The target is a LytTR family transcriptional regulator DNA-binding domain-containing protein from a Bacteroidota bacterium, and the sequence may cover just one domain. The site is mostly helical, with neighbouring strands and loops contributing.

Target sequence: MAVPLTFRKNGFPYIRDGEDVLYAMAKDQNAILQFENGDQEMFGYRLNKFHQLVYLSNLFRRVHRSYLVKLCKVVNCKWLKAILANGEIIPLSRKGYKIVKKYLAMQKKQAALQDSSAS

The starting binder, an antibody Fv: VH: QVQLQQPGAELVKPGASVKLSCKASGYTFTDALMNWVKQRPGQGLEWIGNIVPEGGNTNYNERFKSKATLTVDTSSSTAYMQLSSLTSDDSAVYYCARQSKETTGLDYWGQGTLVTVSA VL: EIVMTQAAPSVPVTPGESVSISCRSSKSLPELGGYSSLYWFLQRPGQSPQLLIYRISNRYSGVPDRFSGSGSGTAFTLRISRVEAEDVGVYYCLQSHLGILTFGAGTKLELK

The predicted pose of the binder on its target:
Amino acid sequence: MAVPLTFRKNGFPYIRDGEDVLYAMAKDQNAILQFENGDQEMFGYRLNKFHQLVYLSNLFRRVHRSYLVKLCKVVNCKWLKAILANGEIIPLSRKGYKIVKKYLAMQKKQAALQDSSAS
Amino acid sequence: QVQLQQPGAELVKPGASVKLSCKASGYTFTDALMNWVKQRPGQGLEWIGNIVPEGGNTNYNERFKSKATLTVDTSSSTAYMQLSSLTSDDSAVYYCARQSKETTGLDYWGQGTLVTVSA
Amino acid sequence: EIVMTQAAPSVPVTPGESVSISCRSSKSLPELGGYSSLYWFLQRPGQSPQLLIYRISNRYSGVPDRFSGSGSGTAFTLRISRVEAEDVGVYYCLQSHLGILTFGAGTKLELK
Repeated sequence: MAVPLTFRKNGFPYIRDGEDVLYAMAKDQNAILQFENGDQEMFGYRLNKFHQLVYLSNLFRRVHRSYLVKLCKVVNCKWLKAILANGEIIPLSRKGYKIVKKYLAMQKKQAALQDSSAS
Repeated sequence: QVQLQQPGAELVKPGASVKLSCKASGYTFTDALMNWVKQRPGQGLEWIGNIVPEGGNTNYNERFKSKATLTVDTSSSTAYMQLSSLTSDDSAVYYCARQSKETTGLDYWGQGTLVTVSA
Repeated sequence: EIVMTQAAPSVPVTPGESVSISCRSSKSLPELGGYSSLYWFLQRPGQSPQLLIYRISNRYSGVPDRFSGSGSGTAFTLRISRVEAEDVGVYYCLQSHLGILTFGAGTKLELK
């Protein structure tokens, strides 16, 4: 477990890995964490705190003032929106859009190189 | 080969401000957090805060929130700390220290800047 | 909020002896929730601090295997087997919790 985060349900503690988050979004003074398995948790701190805790894992990018996303789970983007592997759509800032477009272009190039090796 | 370059000394008057620099080389600046640590002569280490290079997100020791301001310039791989309203209590060595993914700890330190606040 | 206590400000040692340096947190690391970890540093006279142990028990690159870290809950120990003259200096523990770092006051290792 790379980034252990503790949550409580009905007084009982449990732990999740922050690296299993698909995206995080700001809500009021807290962050909502959407996990890859479909579960959702209230983080209890601001989005910036979550970003600080997972920054060193190099899995996430801040793509909107209110959204942090696991970049490798973005499958497409258009019109300042990112389409995620689970079908969800999140907004992108102009800077976030450039980040995602660059990433997707690199993935397309990498896939083309792998097809060439396989032949 | 990682290096954190800090100026050796700064002499300042009470009530003034000073901006300390920490120039990083030998690693990708945005892959790690930058931390600042105070050490008064003959005393222990005090953590001041850290900064996430992407977006400039900061995390402060409560004791330093009104004293220190952390910033970065990613284009020059340089971190900065501004100390305001200087008093003799601010006379100390100030270190920058890298926080990397490998250790999650402070694995490389600058040589420190000696700040002397003199009436 | 969290206080890190190194109860011994100084520990005298004879070269060749083994020594332990203690660090206590005011709260258990598991009780804090979120991400928490503990680190050890050495500051030799006139030098910057250097990392020795990260995440309780992992030796940093280049640190001799005579250094070891252990502990859980509120109590942590740095052990130095067969102390050498170059090991003199001040040892600090550091606790990380939710991105906030807190140093202990330091323990000076001195030759008798």

All structures here are computed, and every verdict on binding comes from a prediction rather than a measurement. Heavy- and light-chain residues carry the prefixes H: and L:, and target residues have none. Numbering runs sequentially along each chain and follows no antibody scheme.

At the start, H:L33, H:V52, H:P53 and H:E54 gather around target Y55, while H:N57, H:T58 and H:N59 meet Q52. H:K101 lies against L56 and S57, and the light chain reaches P4, T6, Y45 and K49.

The first candidate, L:Y35->N in CDR-L1, produces tighter predicted binding than the starting design. The tyrosine rests on P4, whereas the asparagine only grazes L53. Lost packing does not itself explain a gain, but a large ring may be awkward to accommodate beside the target's N-terminal segment. The swap is kept.

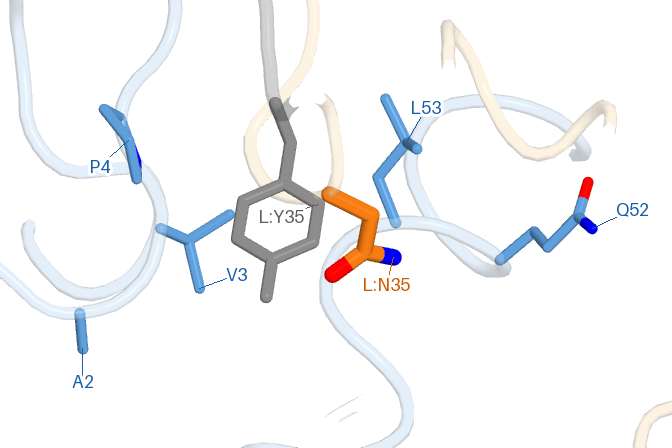
L:Y35->N near P4 and L53, with the old side chain gray, the new one orange and target residues blue. Each close-up shows one of several predicted models, with close polar atoms joined by dashes; a bond that most other predictions lack is treated as absent in the text.

H:G55->D in CDR-H2 likely makes the antibody a far looser binder than the best design so far. The glycine has no steady target contact, and with aspartate the complex cannot be placed reliably. The loop may need glycine's backbone freedom, though no contacts are available to confirm that. Glycine stays.

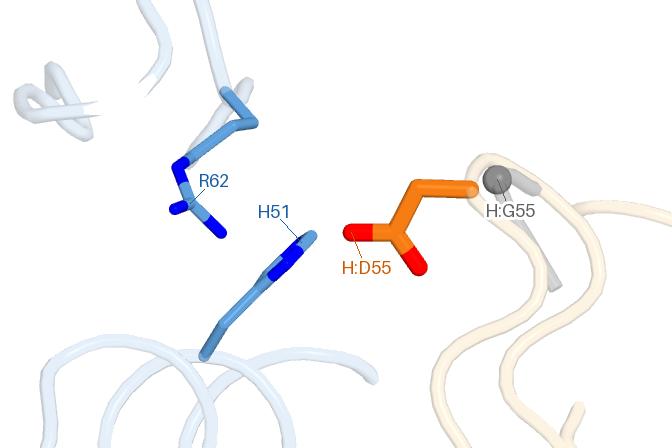
H:G55->D, shown with target H51 and R62.

With H:K101->R in CDR-H3, binding is expected to increase. In the best design so far, the lysine simply lies against L56. Arginine packs against both L56 and S57, hydrogen-bonds to their backbones and forms a salt bridge with E19. Its broad guanidinium group can serve several acceptors at once, which probably suits this cluster of oxygens. Arginine is carried forward.

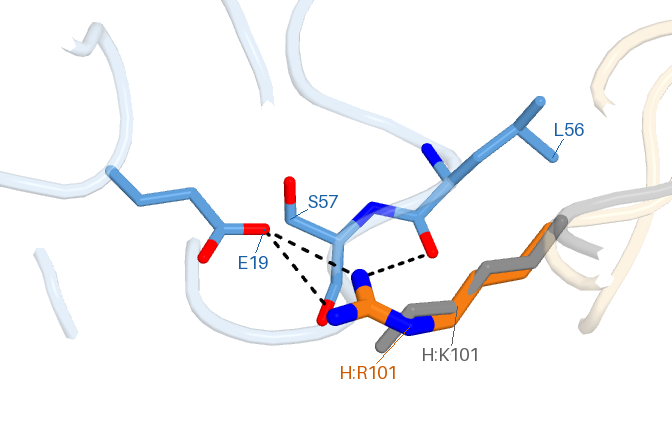
H:K101->R beside target E19, L56 and S57.

The H:N59->S swap in CDR-H2 is predicted to help binding. Asparagine hydrogen-bonds to K49 and leans on Q52, while the shorter serine bonds to Q52 directly. The neighbourhood also reorganizes: H:N57 and H:T58 let go of Q52, H:N50 gains a hydrogen bond to it, and H:E54 reaches R61 and the backbone of R62. The smaller side chain may let Q52 settle among better-placed partners, and it joins the design.

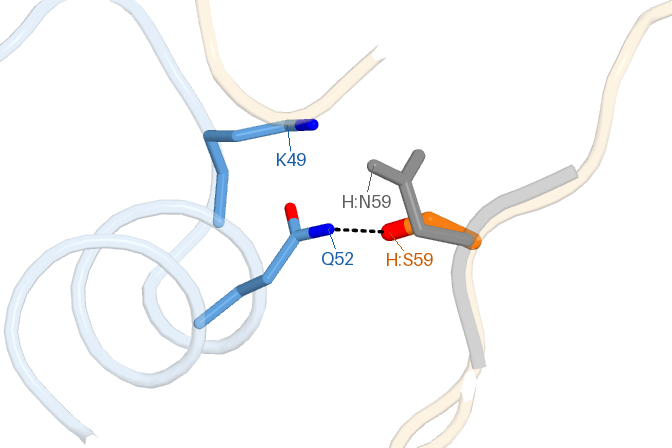
H:N59->S with target K49 and Q52.

The L:G99->E candidate, set against the best design so far, is modelled as a much weaker binder. This CDR-L3 glycine hydrogen-bonds to Q52 through its backbone, and glutamate replaces that bond with packing. Elsewhere, H:R101 gains contact with N58 and H:E54 loses its bond to R62. Bringing a carboxylate into the interface without an evident partner is probably costly, and the swap is dropped.

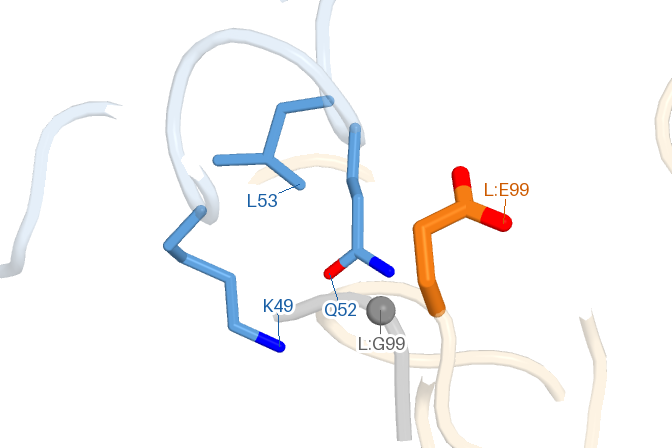
L:G99->E among target K49, Q52 and L53.

Back in CDR-L1, L:N35->F produces far looser predicted binding. Asparagine brushes V3, P4, L5 and L53, whereas phenylalanine sits on P4 as the original tyrosine does; the bond from H:E54 to R62 also disappears. Both aromatics fare worse than asparagine, which suggests that the trouble lies in the ring rather than in tyrosine's hydroxyl. Asparagine remains.

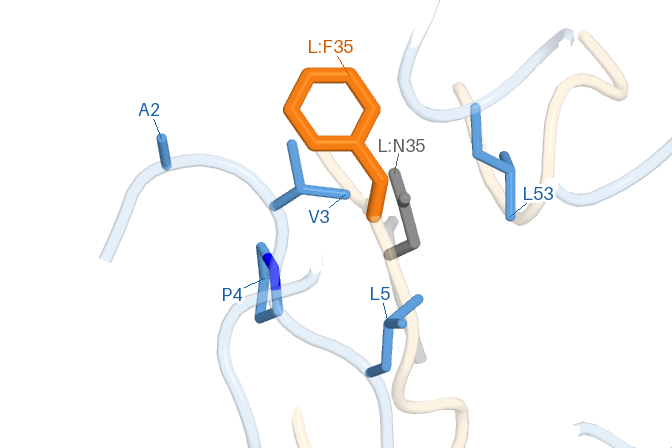
L:N35->F near target V3, P4, L5 and L53.

H:N50->R in CDR-H2 likely makes the Fv a much looser binder. Either side chain hydrogen-bonds to Q52, but with arginine H:S59 loses its own bond to that glutamine, H:N57 returns to it, and H:E54 parts from R61 and R62. Much of the arrangement that comes with H:S59 is thus undone, plausibly because arginine is too long for the space. The swap is not kept.

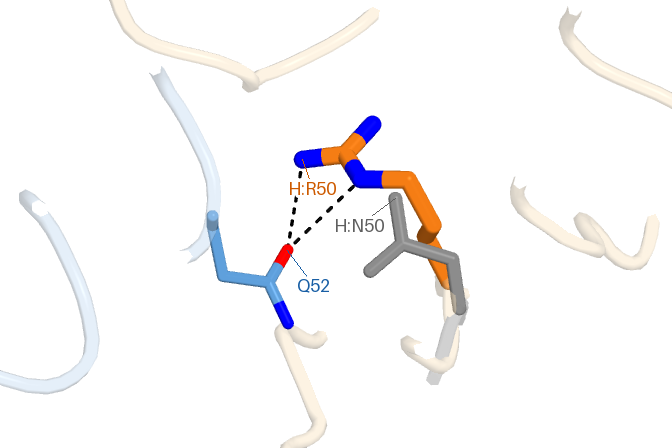
H:N50->R with target Q52.

When H:D31->Y and H:L33->F are made together in CDR-H1, binding is expected to fall sharply. Beforehand, the aspartate only skims L56 and N58, while the leucine packs against Y55 and L56. Afterwards there is no dependable model of the complex. Two added rings may overfill this edge, but this candidate alone cannot assign the blame. Neither is retained.

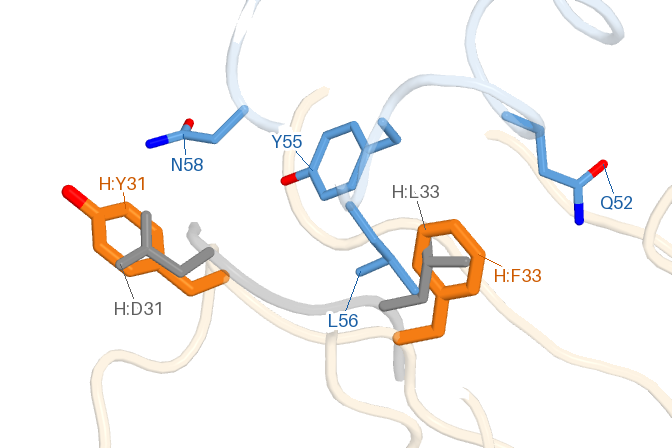
H:D31->Y and H:L33->F with target Q52, Y55, L56 and N58.

The paired swaps H:L33->M and H:V52->L are predicted to help binding. Methionine keeps the contacts with Y55 and L56, and the new leucine adds H51 to valine's contacts with Q52 and Y55. H:E54 loses its hold on R61 and R62, so those contacts appear dispensable. Longer aliphatic side chains may follow the helix surface more closely, though the pair does not separate their contributions. Both go forward.

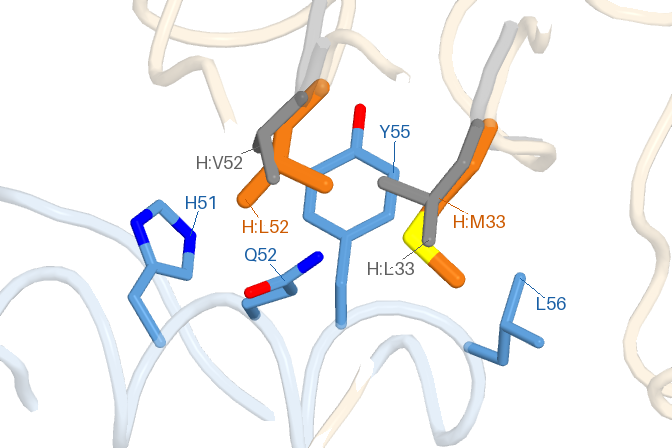
H:L33->M and H:V52->L beside target H51, Q52, Y55 and L56.

The reversion H:L52->V, set against the best design so far, is computed to be a weaker binder. Valine still covers Q52 and Y55 but no longer reaches H51, and new packing of H:E54 on R61 and L:N35 on L53 does not compensate. Because H:M33 is unchanged, this isolates a benefit from leucine, probably its extra reach. Leucine stays.

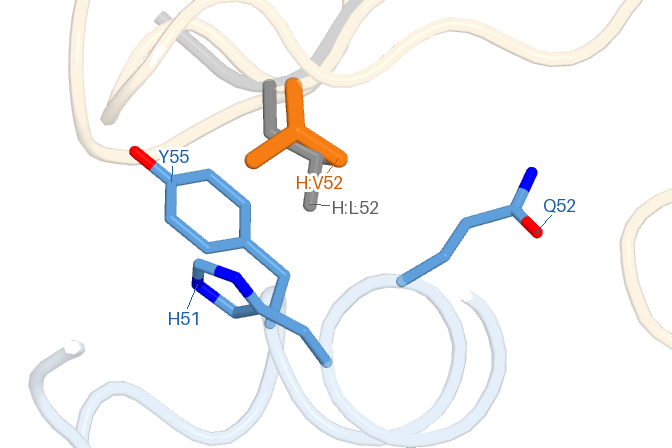
H:L52->V with target H51, Q52 and Y55.

At the same position, H:L52->E produces far looser predicted binding. Glutamate keeps contact with Q52 and Y55 and hydrogen-bonds to the Q52 backbone, but it too misses H51. In the light chain, the backbone bonds from L:G34 to T6 and from L:N35 to P4 are lost. One new hydrogen bond probably cannot repay the cost of stripping water from a charge here, and the swap is discarded.

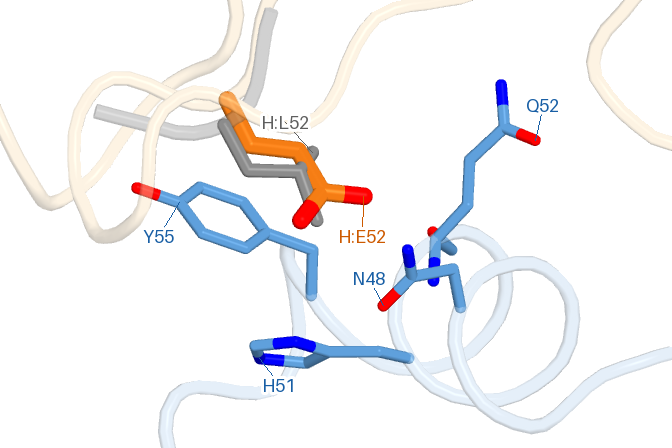
H:L52->E among target N48, H51, Q52 and Y55.

H:D31->Y on its own likely leaves binding neither tighter nor looser. The aspartate makes only glancing contact with Y55, L56 and N58, and tyrosine settles against N58 to no clear advantage. This tolerance points to H:F33, or the combination, as the problem in the earlier aromatic pair, although the surrounding design now differs. The best design so far keeps aspartate.

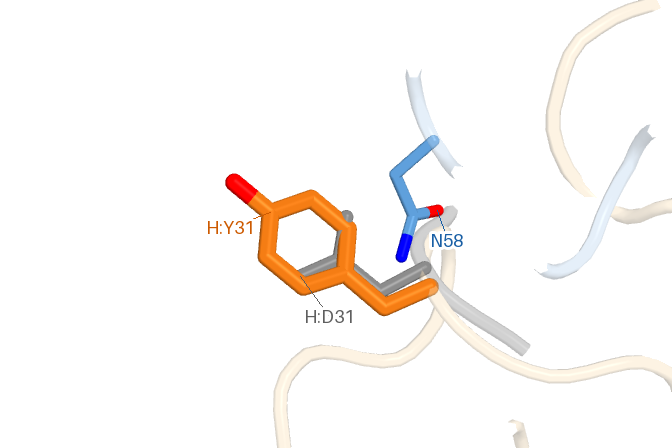
H:D31->Y beside target N58.

With H:L52->V and L:N35->F combined, binding is expected to decrease greatly. Valine again gives up H51. Phenylalanine spreads over V3, P4, L5 and L53, but the backbone-to-backbone hydrogen bond between L:N35 and P4 is gone. Each swap is also unfavorable alone, and the ring's broader packing apparently fails to replace what is lost. Both are left behind.

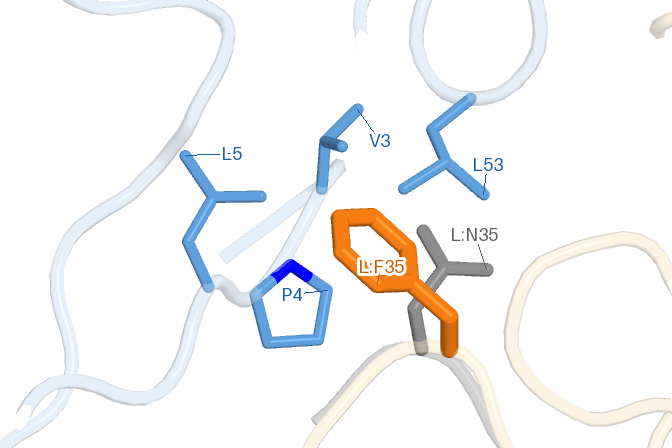
The L:N35->F swap of this pair, with target V3, P4, L5 and L53.

The L:G99->H swap is predicted to hurt binding badly. Histidine presses on Q52 and L53 in place of glycine's backbone bond to Q52, and the binder shifts on the target. Y55 loses its backbone partners H:T30 and H:E54 and its packing with H:P53, bonding instead to H:D31 and H:A32. Since glutamate and histidine both do poorly, limited room is a likelier explanation than negative charge alone. Glycine is retained.

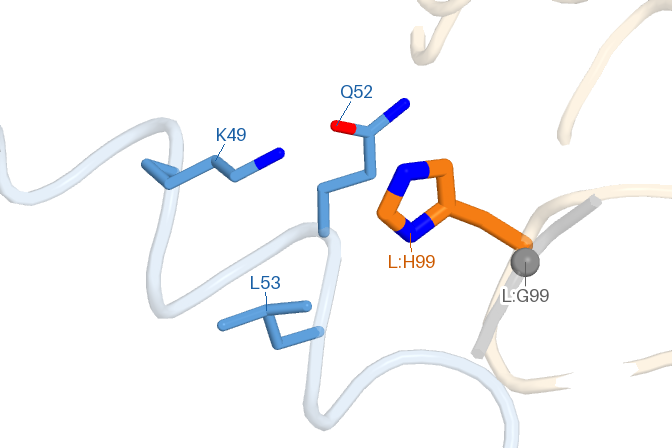
L:G99->H with target K49, Q52 and L53, the old binder laid onto the new pose.

The H:E54->W candidate in CDR-H2 is modelled as a much weaker binder than the best design so far. Glutamate lies against Y55 and hydrogen-bonds to it through the binder's backbone. Tryptophan contacts H51 and R62 instead, and H:R101 loses its bond to the S57 backbone. Accommodating the indole seems to cost the loop part of its grip on Y55, so glutamate stays.

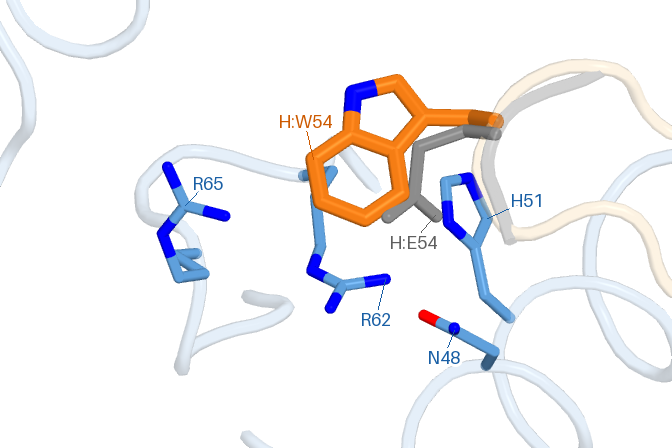
H:E54->W with target N48, H51, R62 and R65, the old binder superposed on the new pose.

H:N57->D, in the same loop, produces looser predicted binding. Asparagine rests on N48 and hydrogen-bonds to its backbone. Aspartate trades this for a hydrogen bond to H51 and a salt bridge with R62, while the bonds from H:R101 to S57 and L:N35 to P4 drop out. A carboxylate cannot donate a hydrogen bond as the amide can, which may explain the change of partners. The swap is not adopted.

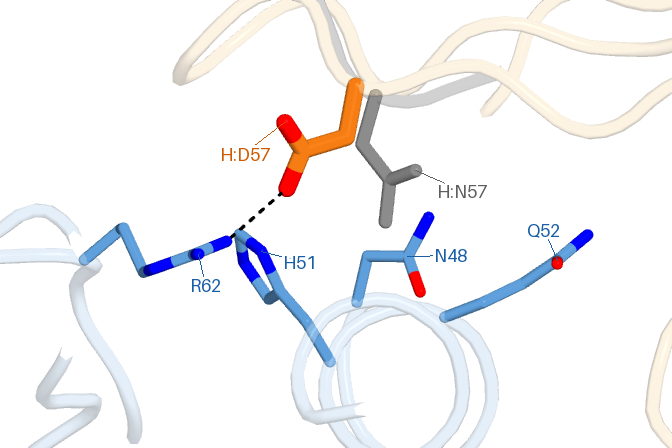
H:N57->D among target N48, H51, Q52 and R62.

The best design overall carries H:L33->M, H:V52->L, H:N59->S, H:K101->R and L:Y35->N. It is predicted to bind far better than the start, and its interface is modelled with confidence.

Its sequence: VH: QVQLQQPGAELVKPGASVKLSCKASGYTFTDAMMNWVKQRPGQGLEWIGNILPEGGNTSYNERFKSKATLTVDTSSSTAYMQLSSLTSDDSAVYYCARQSRETTGLDYWGQGTLVTVSA VL: EIVMTQAAPSVPVTPGESVSISCRSSKSLPELGGNSSLYWFLQRPGQSPQLLIYRISNRYSGVPDRFSGSGSGTAFTLRISRVEAEDVGVYYCLQSHLGILTFGAGTKLELK

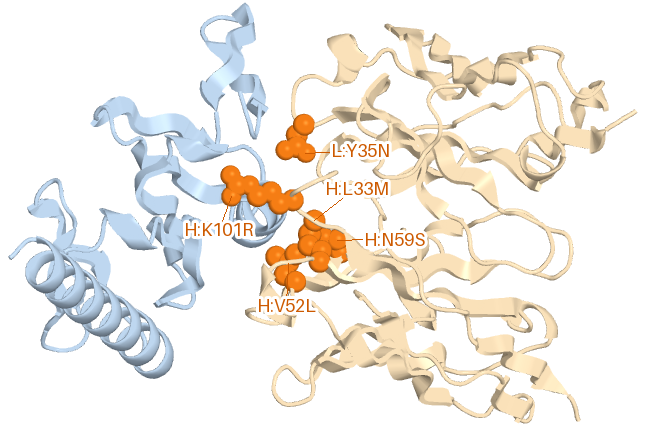
The whole final complex, with the target pale blue, the binder pale orange and side chains that differ from the start as orange spheres.

The predictions favor a binder organized around target Y55 and Q52. Y55 is held by packing from H:M33, H:L52, H:P53 and H:E54, and by the backbones of H:T30 and H:E54. Aliphatic side chains suit H:33 and H:52, with leucine preferred at H:52, where it also reaches H51; methionine's separate contribution is unresolved. Q52 is best served by compact polar partners, H:N50 and H:S59, together with the backbone of L:G99. Around this core, the models favor arginine at H:101 against L56 and S57, although its salt bridge to E19 is not a steady feature of the final model. They also favor asparagine at H:57 for N48 and at L:35 beside P4.

The predictions argue against aromatics at L:35, bulky replacements at H:50 and H:54, paired rings at H:31 and H:33, and acids at H:52 and H:57. The glycines at H:55 and L:99 are best left alone. In these models, extra packing or a new salt bridge is seldom worth having when it displaces the backbone hydrogen bonds that seat the loops on the target.